# Fitting an antibody to a mycobacterial thioesterase domain

Let's begin with the surface our antibody covered: a stretch of helix, the strands beside it and the surrounding loops, including both ends of the chain. It belonged to a thioesterase domain-containing protein from Mycobacterium, and it mixed hydrophobic patches with positively charged side chains.

The target: MNTALPPQLSALNARFETGSRLDKFLKVSFSPGPERFTAFMALSGGSVAEMLDQTATHCGTLVTGKGLPTLTMTVNYLRAGTGSSFIATTRMLSLTRTSALLRAELADEQGRAIASASVAANLRDITRYL

The starting antibody Fv: VH: QVQLVQSGAEVKKPGASVKVSCKGSGYSFTDNTMHWVRQAPGQRLEWIGEIIILYRALRYNQKFKGRVTLTVDISASTAYMELSSLRSEDTAVYYCARSHILSRIIDIWGQGTLVTVSS VL: DVVMTQSPLSLPVTPGEPASISCRSSQSFVDDYDDNLLNWYLQKPGQSPQLLIYGVSKRASGVPDRFSGSGSGTDFTLKISRVEAEDVGVYYCMQDTLEQNTFGQGTKVEIK

Predicted structure:
């Protein structure tokens, strides 16, 4: 059992699929439990936003080695999230000394778009780990 | 208390592969990057590559691309470096070393593993 | 590709005297914070490398203040204000280029 995931990702039954510091992207798969679905058998909007936010902030940490507290996130909900597994992909669009802008997209297992997000975050340098 | 403990010395023939292990203790394994560095006799340190453990994200020195595989077993807090198609010039001490993902500074090194490639 | 060049490659010193080691990179590297990811390591005889200086000029924990780093752009210097017998070994600079890490050739410091 791999229990080393951050708790929010573990609660979504997430798996890091691939990522690149140089190419500034991260891909995460999710297989959430039934508690994440509405009575209409679709992912709750909150779970969708959490998947997008977590994937974006971890993409930023992968690229920068820094913490990325989210400042703002805009989510466009495009399709009901049905099925059992989902893929989030994030790319970094812009990076400054203090901030990052990322684009995250969530798709079902057929590749159909469920939602997209624009995420703005601060960068936090945690030097006390030195 | 932070320690990296590596597997023992190996003797290999040209064309074989070697897999060196590196067990970390005394710190949060997944908050770190594991680096691999080698030093041939009388030569400089040479960085081989890294795995950012949480994300399994890889970077390789171009010199070793295609011959090196870096993996982790998170439940065992152990990283592995496998080098294939060995040549005599691969004879070296192989070190693992860690950096915290947030600082990116390599600060703790394993004791080294001598790999000897001889015909 | 990036080449890190150290000089001198051999540095015999008398205890109590200063020592200076130069490291030059073939290209300038700074992150998005204008920080250079240039570090210095000491490998004492028979031991693994140990961190001395990170980020050009910051001393690692437990490193005496007789060690100092400086530099910018492509030119960097490690100074030992008064060499002690325990300072013998090979000193390496290392540059994080964001694609890979590259070590210099090493400078062997020894007591003459």
């Amino acid at each position: 059992m791999n229990t080393a995931l951050p708790p929010q990702l573990s609660a979504l039954n997430a798996r890091f699929e691939t990522g690149s510091r140089l190419d500034k992207f991260l891909k995460v798969s999710f297989s959430p439990g039934p508690e994440r679905f509405t009575a209409f058998m679709a992912l709750s909007g909150g779970s969708v936003a959490e998947m997008l936010d977590q994937t974006a902030t971890h993409c930023g940490t992968l690229v920068t080695g820094k913490g990325l507290p989210t400042l703002t996130m805009t989510v466009n909900y495009l399709r009901a999230g049905t099925g059992s597994s989902f893929i989030a992909t994030t790319r970094m669009l812009s990076l400054t000394r203090t901030s990052a802008l990322l684009r995250a997209e969530l798709a079902d297992e057929q590749g159909r778009a469920i939602a997209s997000a624009s995420v703005a975050a601060n960068l936090r340098d945690i030097t006390r780990y030195l | 208390q932070v320690q990296l403990v590596q597997s023992g010395a190996e003797v290999k023939k040209p064309g074989a592969s070697v897999k060196v292990s590196c067990k970390g203790s005394g710190y949060s394994f997944t908050d770190n990057t594991m680096h691999w560095v080698r030093q041939a006799p009388g030569q400089r340190l040479e960085w081989i590559g890294e795995i950012i453990i949480l994300y399994r994200a890889l970077r390789y020195n171009q010199k070793f691309k295609g011959r090196v595989t870096l993996t982790v077993d998170i439940s065992a807090s152990t990283a592995y470096m496998e080098l294939s198609s060995l040549r005599s010039e691969d004879t070296a001490v192989y070190y693992c070393a860690r950096s915290h993902i947030l600082s990116r500074i390599i600060d703790i090194w394993g004791q080294g593993t001598l790999v000897t490639v001889s015909s | 590709d990036v080449v890190m060049t150290q000089s001198p490659l051999s540095l015999p010193v008398t205890p109590g005297e200063p020592a200076s080691i130069s490291c030059r990179s073939s290209q300038s590297f700074v992150d998005d914070y204008d920080d250079n990811l240039l570090n210095w390591y000491l490998q004492k005889p028979g031991q693994s490398p140990q961190l001395l200086i990170y980020g050009v000029s910051k001393r690692a924990s437990g490193v005496p203040d007789r060690f100092s780093g400086s530099g910018s752009g492509t030119d960097f210097t490690l100074k030992i204000s008064r060499v002690e017998a325990e300072d013998v070994g090979v000193y390496y600079c290392m540059q994080d280029t964001l694609e890979q890490n590259t070590f210099g050739q090493g400078t062997k410091v020894e007591i003459k």

Every structure and outcome here was predicted by computation, and none came from an assay. Residues were numbered sequentially along each chain, without an antibody numbering scheme. At each step, a script chose substitutions and applied them to the best design so far, the current lead.

## 1. Heavy-chain p.Leu54Ile

The heavy-chain p.Leu54Ile variant was a weaker predicted binder than the starting design, which stayed in place. In CDR-H2, the leucine had rested against target Phe16, on a strand. Isoleucine gave no reliable pose, so we could only infer that branching nearer the backbone suited this spot less well.

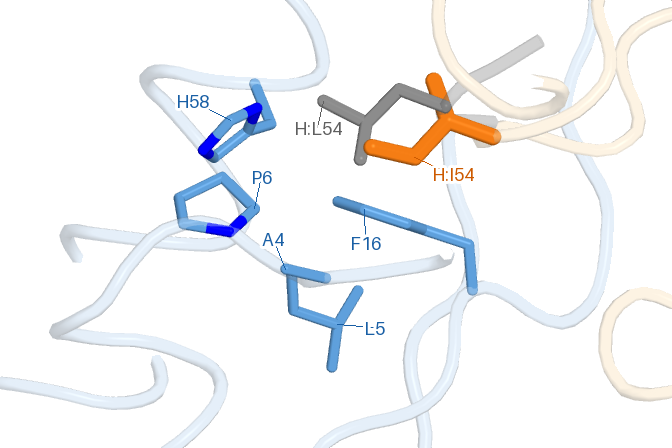
Heavy-chain p.Leu54Ile near target Phe16 and His58, with the old side chain gray, the new one orange and target residues blue. Throughout, dashed lines are the polar contacts of just the one model drawn; the text follows the consensus of the predictions, so the two can differ.

## 2. Heavy-chain p.Leu54Tyr

In our computational screen, heavy-chain p.Leu54Tyr was predicted to weaken binding sharply, so leucine stayed. An aromatic ring might seem a natural partner for target Phe16, but the complex could not be placed with confidence. Leucine's particular size and shape probably mattered.

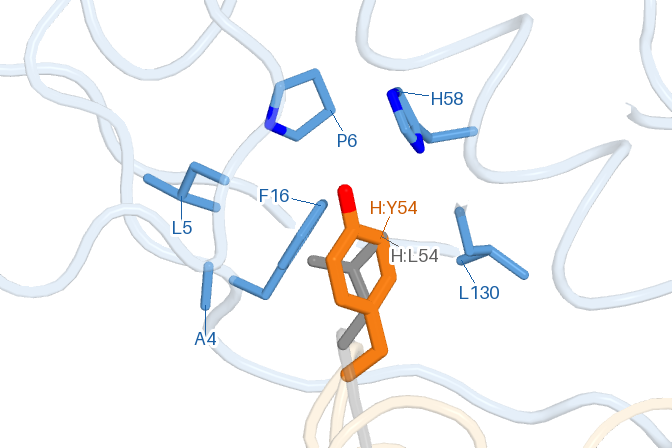
Heavy-chain p.Leu54Tyr with target Leu5, Phe16 and His58.

## 3. Heavy-chain p.Tyr55Gln/p.Leu102Tyr

For heavy-chain p.Tyr55Gln/p.Leu102Tyr, predicted affinity fell far below the current lead, and both were dropped. Heavy-chain Tyr55 had nestled among target Phe16, Leu26, His58 and Leu62, hydrogen-bonding to the histidine. Heavy-chain Leu102, in CDR-H3, had touched target Gly65, Ile126 and Tyr129. With two changes and no trustworthy pose, this step could not apportion the loss.

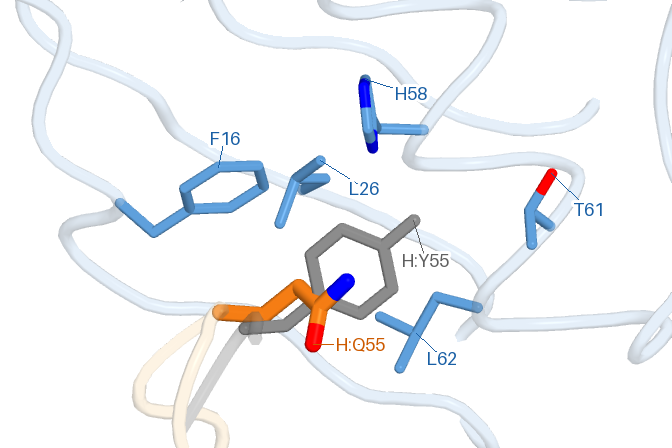
Heavy-chain p.Tyr55Gln with target Phe16, Leu26, His58 and Leu62.

## 4. Heavy-chain p.Tyr55Leu

The heavy-chain p.Tyr55Leu variant was modelled as a much weaker binder than the current lead and was discarded. Leucine remained hydrophobic but lacked both the ring and the hydroxyl available to target His58. The pose was uncertain, though the result suggested that greasiness alone was insufficient.

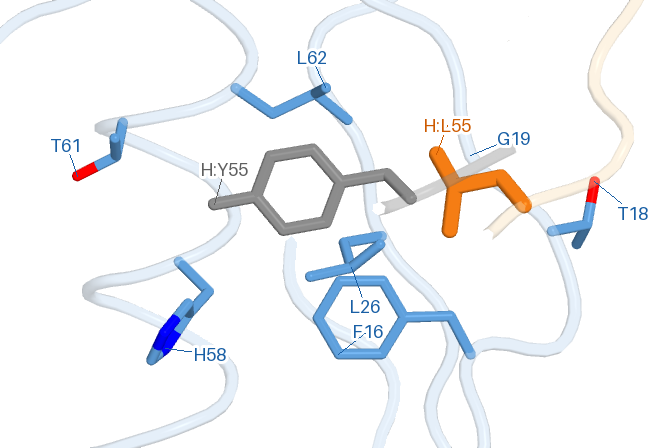
Heavy-chain p.Tyr55Leu among target Phe16, Leu26, His58 and Leu62.

## 5. Light-chain p.Asp31Glu

Light-chain p.Asp31Glu was predicted to strengthen binding, and this variant became the current lead. In CDR-L1, the aspartate had made no lasting target contact, while the longer glutamate just grazed target Arg97.

Now look further afield. Light-chain Asp32 gained a backbone-to-backbone hydrogen bond with target Arg97, light-chain Asp96 a salt bridge with target Arg21, and light-chain Leu98 contact with target Leu22. The benefit may therefore have come from the light chain settling differently.

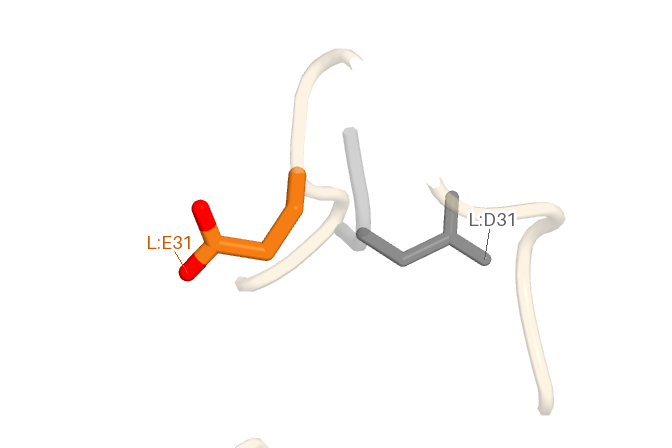
Light-chain p.Asp31Glu, with no target residue close enough to be drawn.

## 6. Heavy-chain p.Arg59Tyr/light-chain p.Asp96Trp

With heavy-chain p.Arg59Tyr/light-chain p.Asp96Trp, computed affinity hardly departed from the current lead, and neither was kept. The heavy-chain arginine had held its positive charge near target Arg21, whereas tyrosine lay against that residue and hydrogen-bonded to its backbone. The light-chain tryptophan traded a salt bridge to the same arginine for packing, while heavy-chain Glu50 gained such a bridge. Gains and losses may have cancelled.

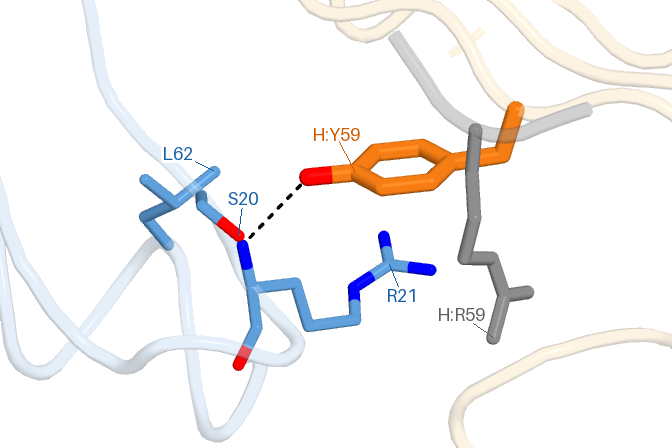
Heavy-chain p.Arg59Tyr with target Ser20, Arg21 and Leu62.

## 7. Heavy-chain p.Tyr55Phe

The heavy-chain p.Tyr55Phe variant was a far weaker predicted binder than the current lead, so tyrosine remained. Notice that only the hydroxyl was removed, yet no dependable pose emerged. This pointed to the hydrogen bond with target His58 as an important anchor.

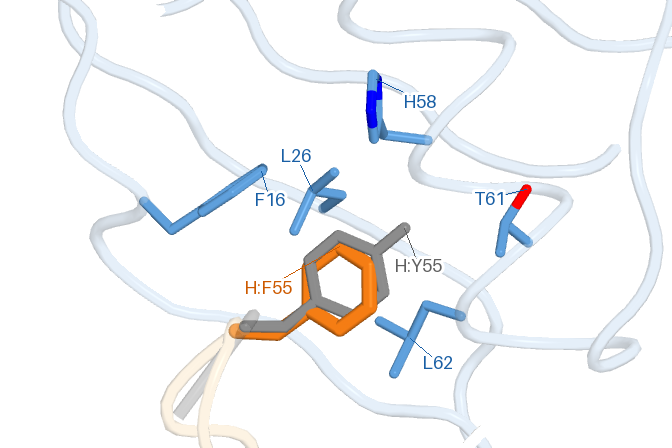
Heavy-chain p.Tyr55Phe beside target Phe16, His58 and Leu62.

## 8. Heavy-chain p.Tyr55Val

In our calculations, heavy-chain p.Tyr55Val was predicted to weaken binding greatly and was set aside. Its pose was unresolved. Valine could not supply the hydrogen bond, and was presumably too short to span target Phe16, His58 and Leu62.

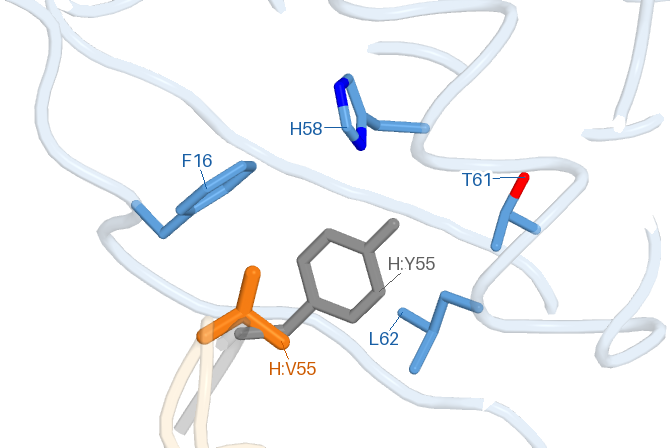
Heavy-chain p.Tyr55Val laid onto the earlier design's pose, with target Phe16, His58, Thr61 and Leu62.

## 9. Heavy-chain p.Leu102Ile

For heavy-chain p.Leu102Ile, expected affinity was about level with the current lead, which stood. Leucine had contacted target Lys66 and Ile126, and isoleucine kept only the latter. Light-chain Asp32 also lost its backbone bond to target Arg97. Apparently neither loss was decisive.

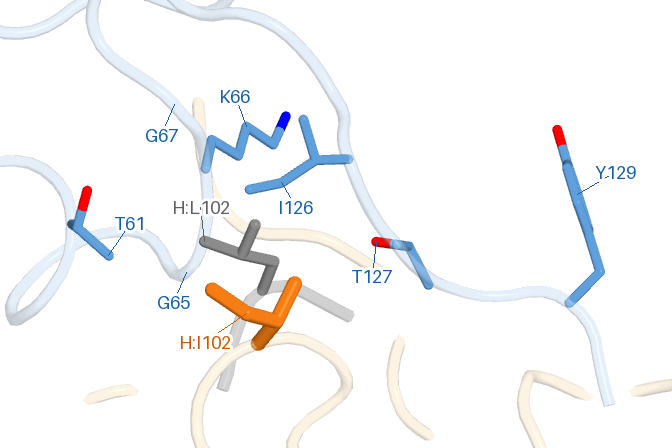
Heavy-chain p.Leu102Ile with target Gly65, Lys66 and Ile126.

## 10. Heavy-chain p.Leu102Asp

The heavy-chain p.Leu102Asp variant was essentially no different from the current lead in predicted binding, and was not adopted. Aspartate touched target Gly65 in place of Lys66 and Ile126, and the salt bridge from light-chain Asp96 to target Arg21 disappeared. The contacts did not explain why this cost so little.

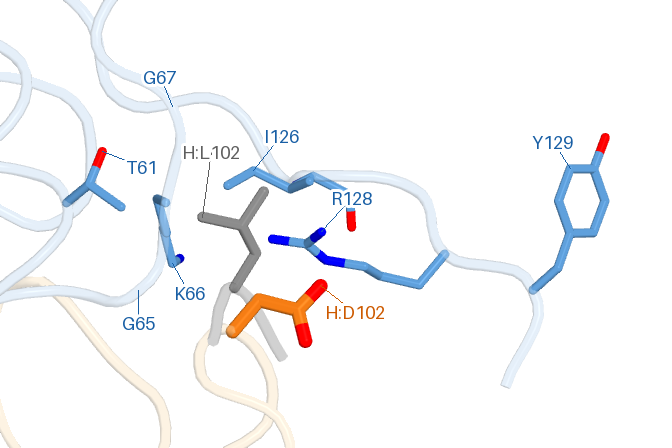
Heavy-chain p.Leu102Asp near target Gly65, Lys66 and Ile126.

## 11. Heavy-chain p.Ser103Leu

Heavy-chain p.Ser103Leu was predicted to leave binding about unchanged, so the current lead held. This CDR-H3 serine had only brushed target Gly65, whereas leucine reached Thr127 and Leu130 in the target's tail. That packing may have been offset elsewhere, as light-chain Asp32 lost its bond to target Arg97 and light-chain Tyr33 lost contact with target Thr64.

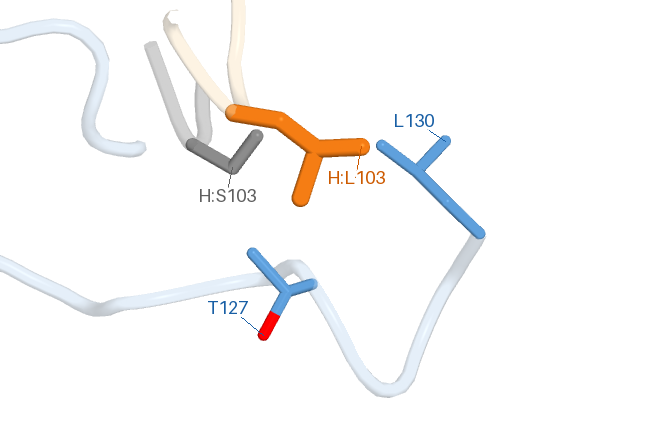
Heavy-chain p.Ser103Leu with target Thr127 and Leu130.

## 12. Heavy-chain p.Thr30Ile/p.Ile52Asn

With heavy-chain p.Thr30Ile/p.Ile52Asn, predicted affinity improved over the current lead, and both were carried forward. In CDR-H1, the new isoleucine leaned on target Thr3, where threonine had met target Ala4. In CDR-H2, asparagine skimmed target Leu62, much as its predecessor had.

Elsewhere, heavy-chain Ser28 met target Asn2, heavy-chain Tyr55 reached target Thr61, and heavy-chain Arg104 hydrogen-bonded to the backbone of target Val63. The loops may have seated more snugly, but neither substitution could be credited alone.

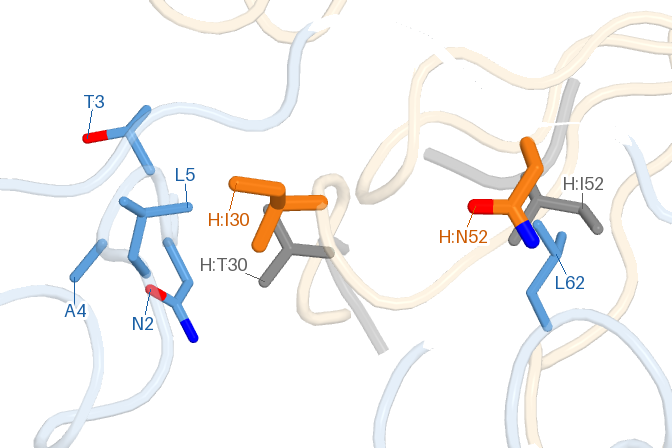
Heavy-chain p.Thr30Ile/p.Ile52Asn with target Asn2, Thr3, Ala4 and Leu62.

## 13. Heavy-chain p.Ser103Gly

The heavy-chain p.Ser103Gly variant was a stronger predicted binder and took over as the current lead. Serine had by now rested on target Thr127. Glycine instead made a backbone-to-backbone hydrogen bond with target Gly65, just past the helix. Heavy-chain His100 and Leu102 gained contact with target Arg128, although heavy-chain Ser28 let go of target Asn2. Glycine's small size and flexibility plausibly let the backbones meet.

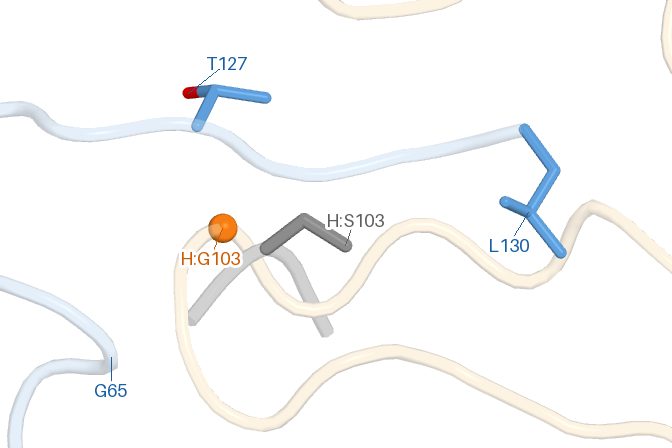
Heavy-chain p.Ser103Gly with target Gly65, Thr127 and Leu130.

## 14. Heavy-chain p.Gly103Pro/light-chain p.Tyr33Trp

In our screen, heavy-chain p.Gly103Pro/light-chain p.Tyr33Trp was predicted to weaken binding, and neither was retained. Proline, lacking a backbone amide hydrogen, touched target Arg128 and gave up the bond to target Gly65. Tryptophan lay against target Val63, Thr64 and Leu95 but lost tyrosine's hydrogen bond to the Val63 backbone. Heavy-chain Arg104 lost its bond there too. These missing bonds offered a likely explanation, though the two substitutions were not tested separately.

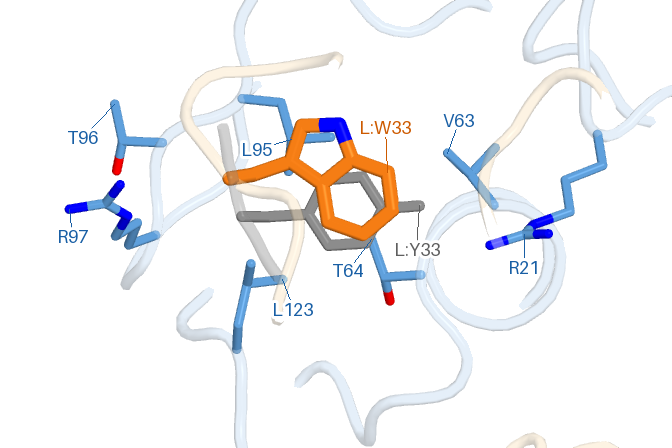
Light-chain p.Tyr33Trp with target Val63, Thr64 and Leu95.

## What the predictions favored

The best design came from step 13, with far better predicted binding than the start and a confidently modelled interface. It carried heavy-chain p.Thr30Ile/p.Ile52Asn/p.Ser103Gly and light-chain p.Asp31Glu.

Its sequence: VH: QVQLVQSGAEVKKPGASVKVSCKGSGYSFIDNTMHWVRQAPGQRLEWIGEINILYRALRYNQKFKGRVTLTVDISASTAYMELSSLRSEDTAVYYCARSHILGRIIDIWGQGTLVTVSS VL: DVVMTQSPLSLPVTPGEPASISCRSSQSFVEDYDDNLLNWYLQKPGQSPQLLIYGVSKRASGVPDRFSGSGSGTDFTLKISRVEAEDVGVYYCMQDTLEQNTFGQGTKVEIK

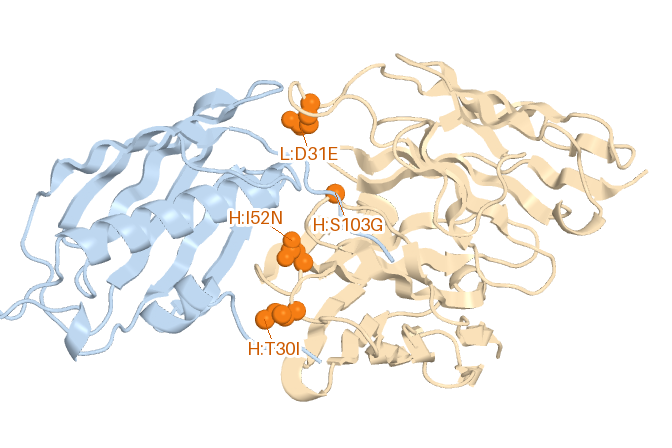
The whole final complex, with the target pale blue, the binder pale orange and side chains that differ from the start as orange spheres.

So what did this target ask of a binder? Above all, the predictions favored heavy-chain Tyr55, with its ring against the hydrophobic patch and a hydrogen bond to target His58, alongside heavy-chain Leu54 on target Phe16. They also favored hydrogen bonds to the target backbone from Val63 to Gly65, supplied by heavy-chain Gly103 and Arg104 and light-chain Tyr33.

Glutamate was preferred to aspartate at light-chain position 31, and heavy-chain Ile30 and Asn52 were favored as a pair. Acidic light-chain Asp35 and Asp96 faced target Arg97 and Arg21, though the latter bridge appeared dispensable. Heavy-chain position 102 tolerated both isoleucine and aspartate.

The changes to avoid, on these predictions, were replacing heavy-chain Tyr55, even with phenylalanine, reshaping heavy-chain Leu54, and combining heavy-chain Pro103 with light-chain Trp33, which traded hydrogen bonds to the target's backbone for packing.